Engineer: The target is a response regulator receiver domain-containing protein: MKKRIVLIDDDKQTNFLNKLTIERSNVVDEVVIFSSPLEALDYLNKRPDEEKGSLILLDINMPVMDGWEFLRLYATKNQNKAVDKVVMLTSSIDPRDQKLAEENVLVSDLKFKPLSLRMINEIVKLLLK

The starting nanobody, numbered sequentially along its chain: ELQLVESGGGLVQAGGSLTVSCAASGFIPYVDFMGWSRQAPGKERELVAAITRGGSTEYADTVKGRFTISRDNAKNTLYLQMNSLKPEDTAMYYCAKFVITEDEPDTYWGQGTQVTVSG

Predicted complex (target, then binder):
Amino acid sequence: MKKRIVLIDDDKQTNFLNKLTIERSNVVDEVVIFSSPLEALDYLNKRPDEEKGSLILLDINMPVMDGWEFLRLYATKNQNKAVDKVVMLTSSIDPRDQKLAEENVLVSDLKFKPLSLRMINEIVKLLLK
Amino acid sequence: ELQLVESGGGLVQAGGSLTVSCAASGFIPYVDFMGWSRQAPGKERELVAAITRGGSTEYADTVKGRFTISRDNAKNTLYLQMNSLKPEDTAMYYCAKFVITEDEPDTYWGQGTQVTVSG
Repeated sequence: MKKRIVLIDDDKQTNFLNKLTIERSNVVDEVVIFSSPLEALDYLNKRPDEEKGSLILLDINMPVMDGWEFLRLYATKNQNKAVDKVVMLTSSIDPRDQKLAEENVLVSDLKFKPLSLRMINEIVKLLLK
Repeated sequence: ELQLVESGGGLVQAGGSLTVSCAASGFIPYVDFMGWSRQAPGKERELVAAITRGGSTEYADTVKGRFTISRDNAKNTLYLQMNSLKPEDTAMYYCAKFVITEDEPDTYWGQGTQVTVSG
């Protein structure tokens, strides 16, 4: 199965940096980025079977639709949600976000932005199954 | 330390052209990508154009087809050619360079150069 990371963050500069960091790590086959959470939902809902089971890196702090609302909508439509691994990204510690991450069965981890090579190597292990 | 100095800003009429440049001096590390961001009064800083070490480019939708990023590695200089300028392009333009590391990325910003588009 192709190893894929799906990055979802409204900040295009952050997306570009994170994509380059992931590509430099050379630990996945493909990186797909979205700056629109609605476009990301459409992509995830329409994936062919061989593209399922991705590592989703999801920014919490997005205007209009934050990462938690994104996850709620993702869960209503995705038959393969148990196969994907979701890691939430945040720019700062908020005890509410930590609690929500611990309580949401879809969330595998919470990491601080910006992404580093060390973080990428740690979270890609979620795809080793 | 790496120092970034932007120049070439100024006042230009709508529809005109301008090139801004960014000279790097001091210790110049391995840089993974470099780019231009801008900040208009009352707005957040936004990425305008970027170029990777391998030469791939990316542009904000608002400037595609009008702006061109390029570099001269021998002179350690980054350029932004801006054509068909509009009043909404008025902003302080900042040069940036980024180094990917095992920990937090190293980021380097210049002081900025003002571009003002009248008309």

Analyst: All structures and binding effects here are inferred by computation rather than measured.

Engineer: The first trial swaps binder aspartate 32 to tryptophan, in CDR1. The aspartate forms a salt bridge with target Arg24. Gain, loss or no change?

Analyst: A large predicted loss, with no reliable bound pose. A bulky, neutral ring probably cannot replace the charge pairing.

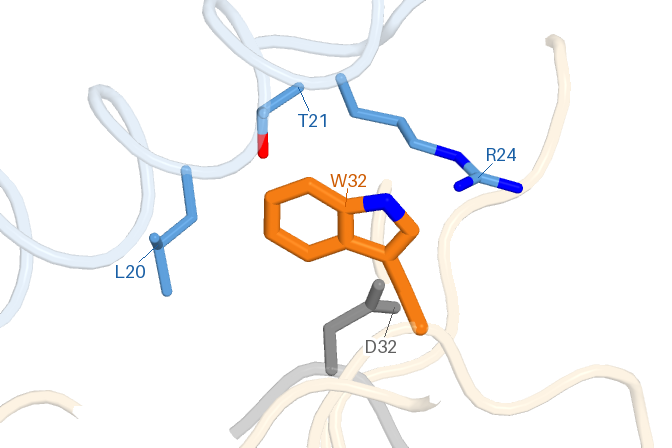
Aspartate 32 to tryptophan, with the old side chain gray, the new one orange, and target Leu20, Thr21 and Arg24 blue. These views use one predicted model apiece and draw its polar contacts as dashes; only those that persist from model to model count as bonds in the text.

Engineer: In CDR3, binder Ile100 rests against target Thr21, Arg24 and Leu117. Is isoleucine 100 to tyrosine harmful or helpful?

Analyst: Very harmful, the predictions suggest. No convincing complex forms, perhaps because the ring is too large for that space.

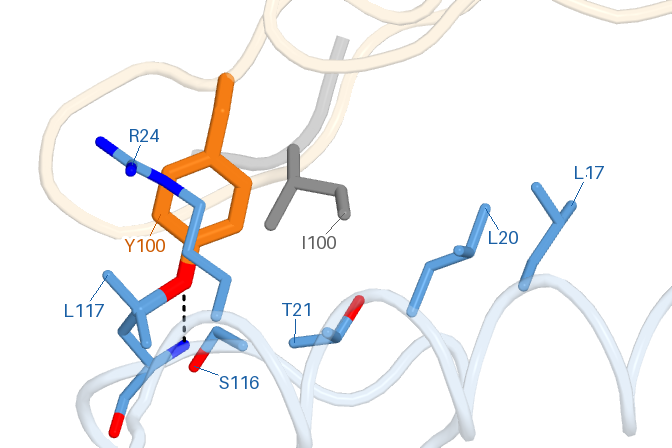
Isoleucine 100 to tyrosine, with target Thr21, Arg24 and Leu117.

Engineer: Determine whether binding rises after swapping binder aspartate 32 to tyrosine, at the salt bridge to target Arg24.

Analyst: No, predicted binding falls sharply, and the pose is uncertain. Both aromatics tried here remove the negative charge, a likely common cause.

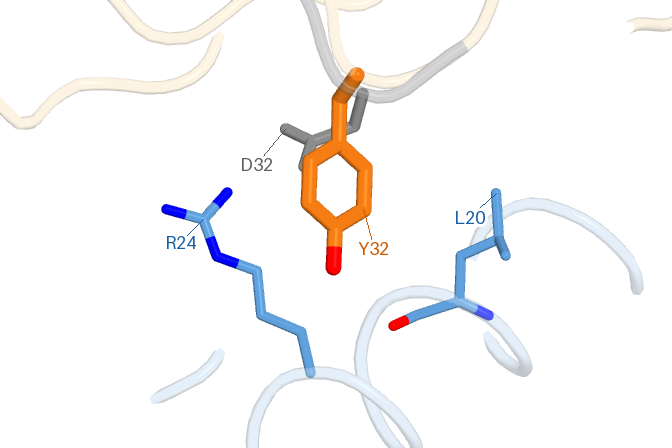
Aspartate 32 to tyrosine, overlaid on the baseline pose beside target Leu20 and Arg24.

Engineer: Next come phenylalanine 33 to valine, threonine 101 to methionine, glutamate 102 to aspartate and proline 105 to isoleucine together. Binder Phe33 touches target Phe16, Leu17 and Leu20. Binder Thr101 and Glu102 make backbone hydrogen bonds along target Ser116 to Arg118, and Pro105 meets target Pro114. Gain, loss or no change?

Analyst: A large computed loss. The nanobody has no clear placement, and the blame cannot be assigned to any one swap.

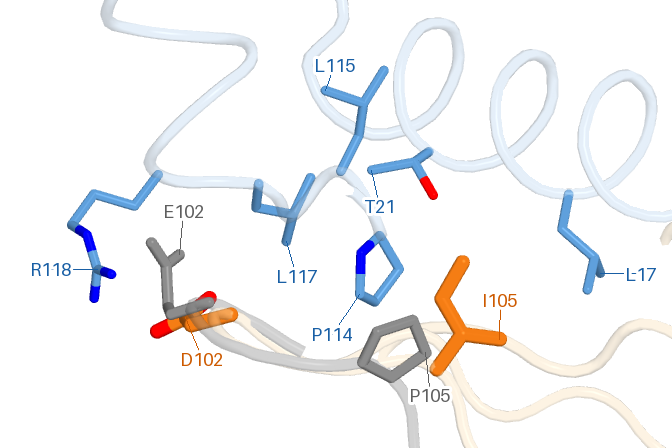
Glutamate 102 to aspartate and proline 105 to isoleucine, with target Pro114, Leu117 and Arg118.

Engineer: Is binder isoleucine 100 to aspartate, at the contact with target Thr21, Arg24 and Leu117, harmful or helpful?

Analyst: Severely harmful in the model, leaving no trustworthy pose. Despite the nearby arginine, burying a charge where a hydrocarbon sits is probably costly.

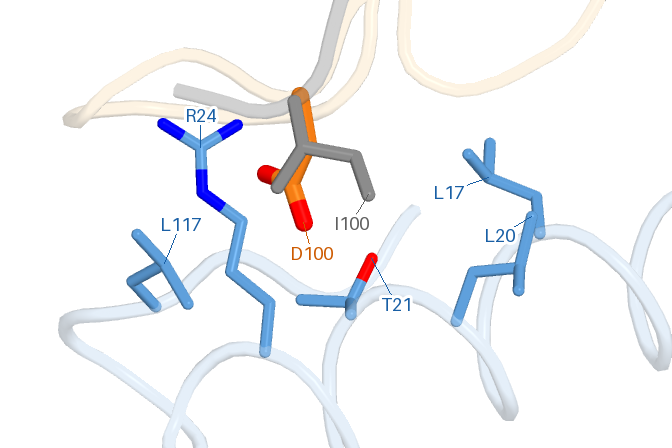
Isoleucine 100 to aspartate, overlaid on the baseline pose with target Thr21, Arg24 and Leu117.

Engineer: Binder Thr101 bonds with target Leu117, backbone to backbone. Does binding rise after threonine 101 to valine?

Analyst: No, it is predicted to fall steeply, with no settled pose. The contacts don't explain this, since valine has the same backbone and a similar shape.

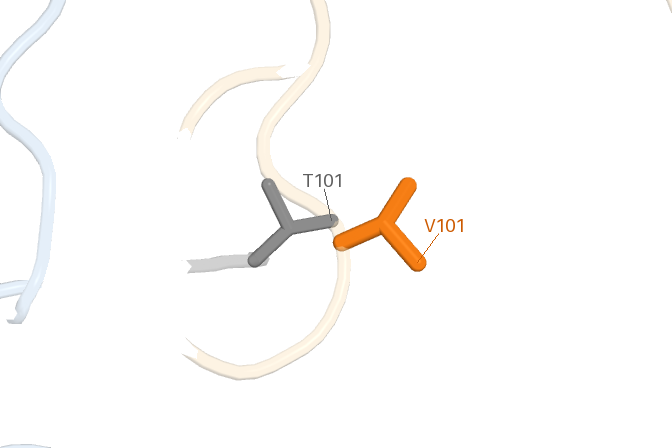
Threonine 101 to valine, with no target residue close enough to draw.

Engineer: Back at the isoleucine touching target Thr21, Arg24 and Leu117: gain, loss or no change from binder isoleucine 100 to tryptophan?

Analyst: A heavy predicted loss, without a credible complex. Tryptophan is hydrophobic too, so size and shape seem to matter as well.

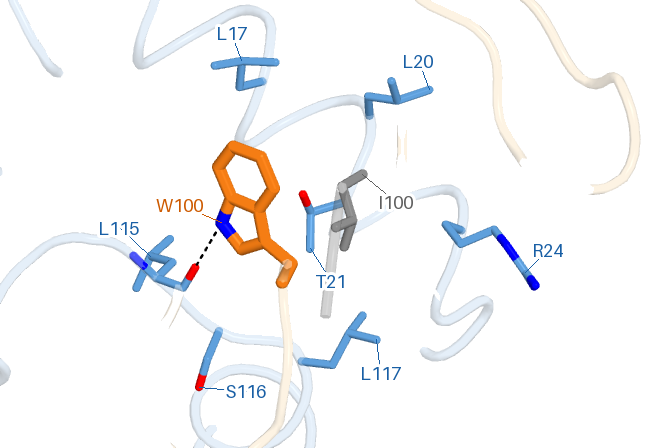
Isoleucine 100 to tryptophan, with target Leu20, Thr21, Arg24 and Leu117.

Engineer: Binder Phe33, in CDR1, covers target Phe16, Leu17 and Leu20. Is phenylalanine 33 to asparagine harmful or helpful?

Analyst: Very harmful, by prediction, and the pose is unresolved. A polar amide likely suits this oily helix face poorly. The starting design remains the baseline.

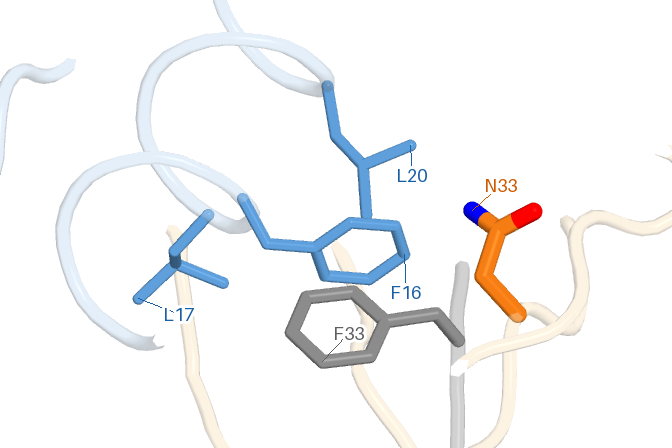
Phenylalanine 33 to asparagine, with target Phe16, Leu17 and Leu20.

Engineer: In CDR2, binder Glu58 lies against target Phe16. Determine whether binding rises after glutamate 58 to phenylalanine.

Analyst: Yes, predicted binding rises, and this becomes the baseline. The ring contacts target Lys12, Gln13 and Phe16, and probably matches that aromatic neighbor better than a carboxylate does. The gain comes despite losses elsewhere: binder Ser37 and Thr101 give up their hydrogen bonds to target Gln13 and Leu117, and binder Pro105 leaves target Pro114.

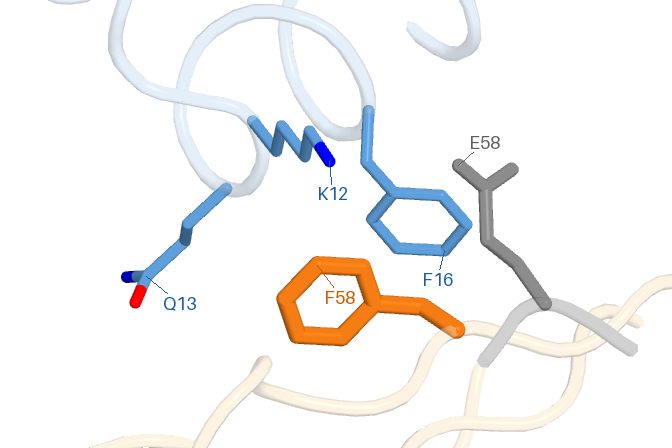
Glutamate 58 to phenylalanine, with target Lys12, Gln13 and Phe16.

Engineer: Now take threonine 52 to isoleucine, isoleucine 100 to threonine, glutamate 102 to histidine and aspartate 103 to tyrosine. Binder Thr52 touches target Phe16 and Leu20, while Ile100 meets target Leu20, Thr21, Arg24 and Leu117. Binder Glu102 hydrogen-bonds to target Ser116 and Arg118, and binder Asp103 forms a salt bridge with that arginine. Gain, loss or no change?

Analyst: A large modelled loss, with no dependable pose. Disturbed packing and the missing charge pair could both contribute, but this trial cannot separate them.

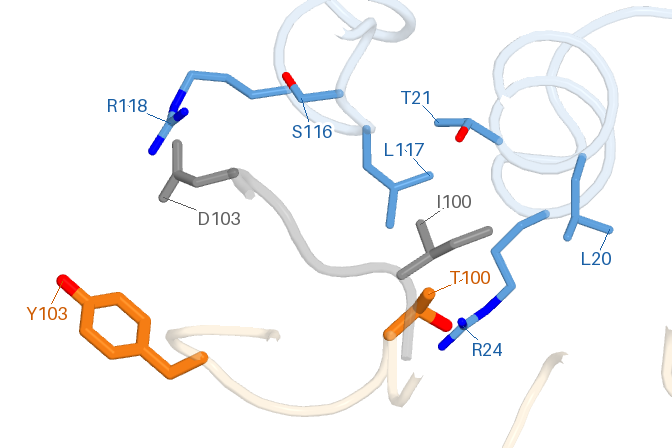
Isoleucine 100 to threonine and aspartate 103 to tyrosine, overlaid on the baseline pose with target Arg24, Leu117 and Arg118.

Engineer: Binder Pro105, in CDR3, now has no lasting target contact. Is proline 105 to isoleucine harmful or helpful?

Analyst: Helpful, the predictions suggest, so it joins Phe58 in the baseline. The isoleucine only grazes target Leu17, while binder Glu102 gains a backbone hydrogen bond with target Leu117. Removing proline's rigid ring may let the loop settle better.

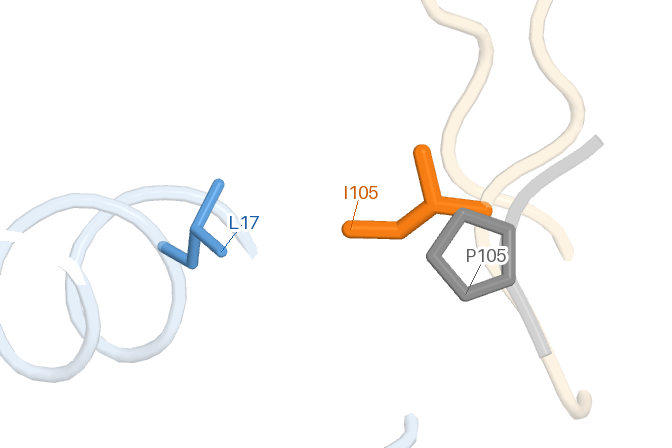
Proline 105 to isoleucine, with target Leu17.

Engineer: In this baseline, binder Ile100 touches target Leu20, Thr21 and Leu117, with a backbone hydrogen bond to Arg24. Does binding rise after isoleucine 100 to tyrosine here?

Analyst: No, computed binding again drops sharply, with no well-defined complex. The site still seems too tight for a ring.

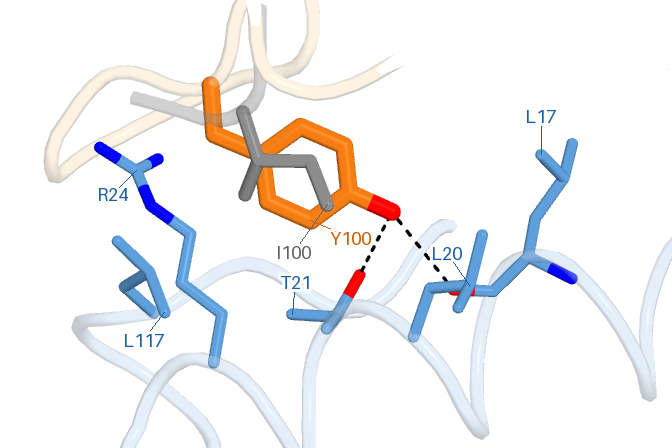
Isoleucine 100 to tyrosine, with target Leu20, Thr21, Arg24 and Leu117.

Engineer: The next trial combines phenylalanine 33 to valine, threonine 52 to serine, phenylalanine 98 to glycine and glutamate 104 to glycine. Binder Phe33 and Thr52 both touch target Phe16 and Leu20, and Phe33 also reaches target Leu17. The two CDR3 residues lack consistent target contacts. Gain, loss or no change?

Analyst: A predicted gain, and all four enter the baseline. Binder Val33 and Ser52 keep only target Leu20, Gly104 brushes target Leu115 and Ser116, and Gly98 makes no persistent contact. Binder Ile105 now rests on target Leu17. The backbone bond with target Leu117 passes from binder Glu102 to Thr101, and Glu102 gains a hydrogen bond to target Arg118's backbone. Smaller side chains and flexible glycines may help CDR3 seat itself, though no single swap can be credited.

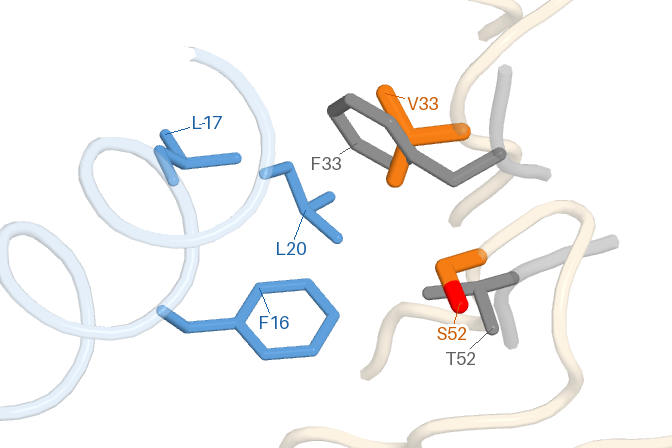
Phenylalanine 33 to valine and threonine 52 to serine, with target Phe16, Leu17 and Leu20.

Engineer: Binder Phe58 lies across target Lys12, Gln13 and Phe16. Is phenylalanine 58 to threonine harmful or helpful?

Analyst: Very harmful in the model, which cannot place the nanobody reliably. Threonine is probably too short to cover that patch.

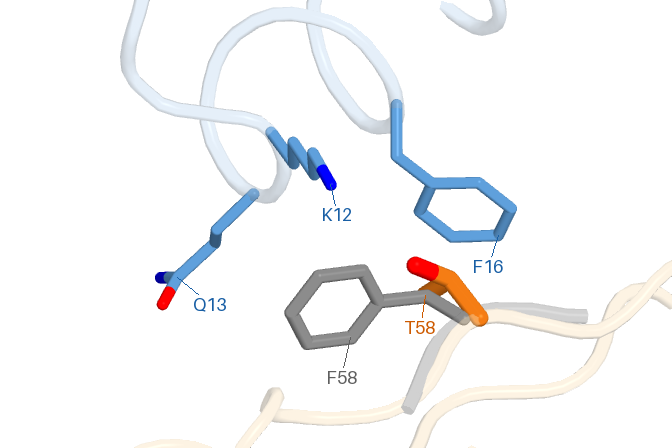
Phenylalanine 58 to threonine, overlaid on the baseline pose with target Lys12, Gln13 and Phe16.

Engineer: Binder Asp103 forms a salt bridge with target Arg118. Determine whether binding rises after aspartate 103 to asparagine.

Analyst: No, predicted binding stays about flat, and the baseline keeps aspartate. Asparagine hydrogen-bonds to the same arginine, which may make up for the lost charge.

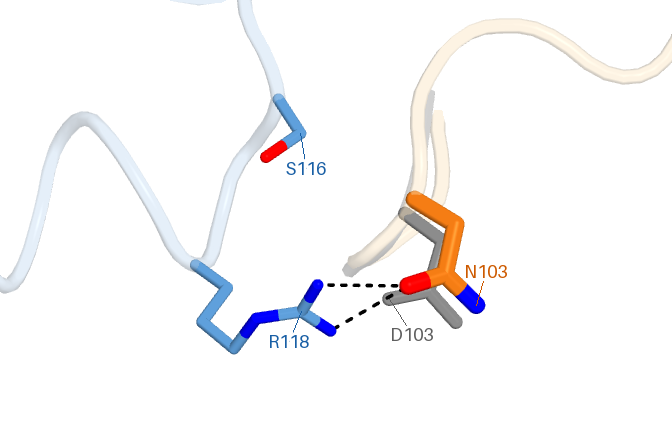
Aspartate 103 to asparagine, with target Ser116 and Arg118.

Engineer: Which design ranks best overall?

Analyst: The one carrying Val33, Ser52, Phe58, Gly98, Gly104 and Ile105. It ranks far above the start, with a confidently predicted interface: ELQLVESGGGLVQAGGSLTVSCAASGFIPYVDVMGWSRQAPGKERELVAAISRGGSTFYADTVKGRFTISRDNAKNTLYLQMNSLKPEDTAMYYCAKGVITEDGIDTYWGQGTQVTVSG

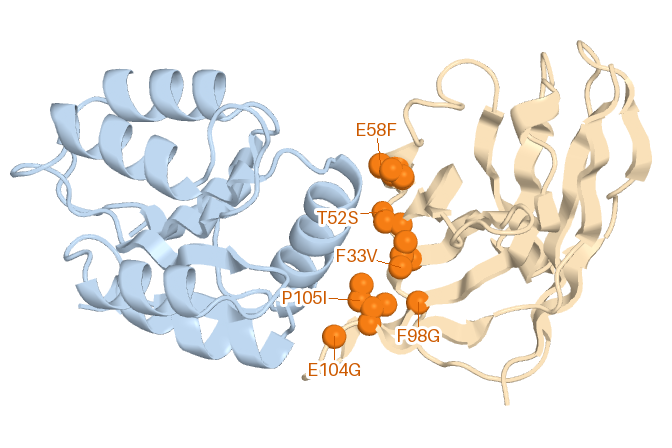
The whole final complex, with the target pale blue, the binder pale orange and side chains that differ from the start as orange spheres.

Engineer: What does this target want from a binder?

Analyst: The predictions favor well-fitted nonpolar side chains on its helices: phenylalanine at binder position 58 against target Lys12, Gln13 and Phe16, isoleucine at 100 among target Leu20, Thr21, Arg24 and Leu117, and isoleucine at 105 beside target Leu17. Valine at 33 and serine at 52 suit target Leu20, at least alongside glycines at 98 and 104.

They also favor aspartate at 32 facing target Arg24, backbone bonds from 101 and 102 to target Ser116 through Arg118, and aspartate or asparagine at 103 for that arginine. They argue against aromatics at 32, large rings or a negative charge at 100, asparagine at 33, threonine at 58 and valine at 101.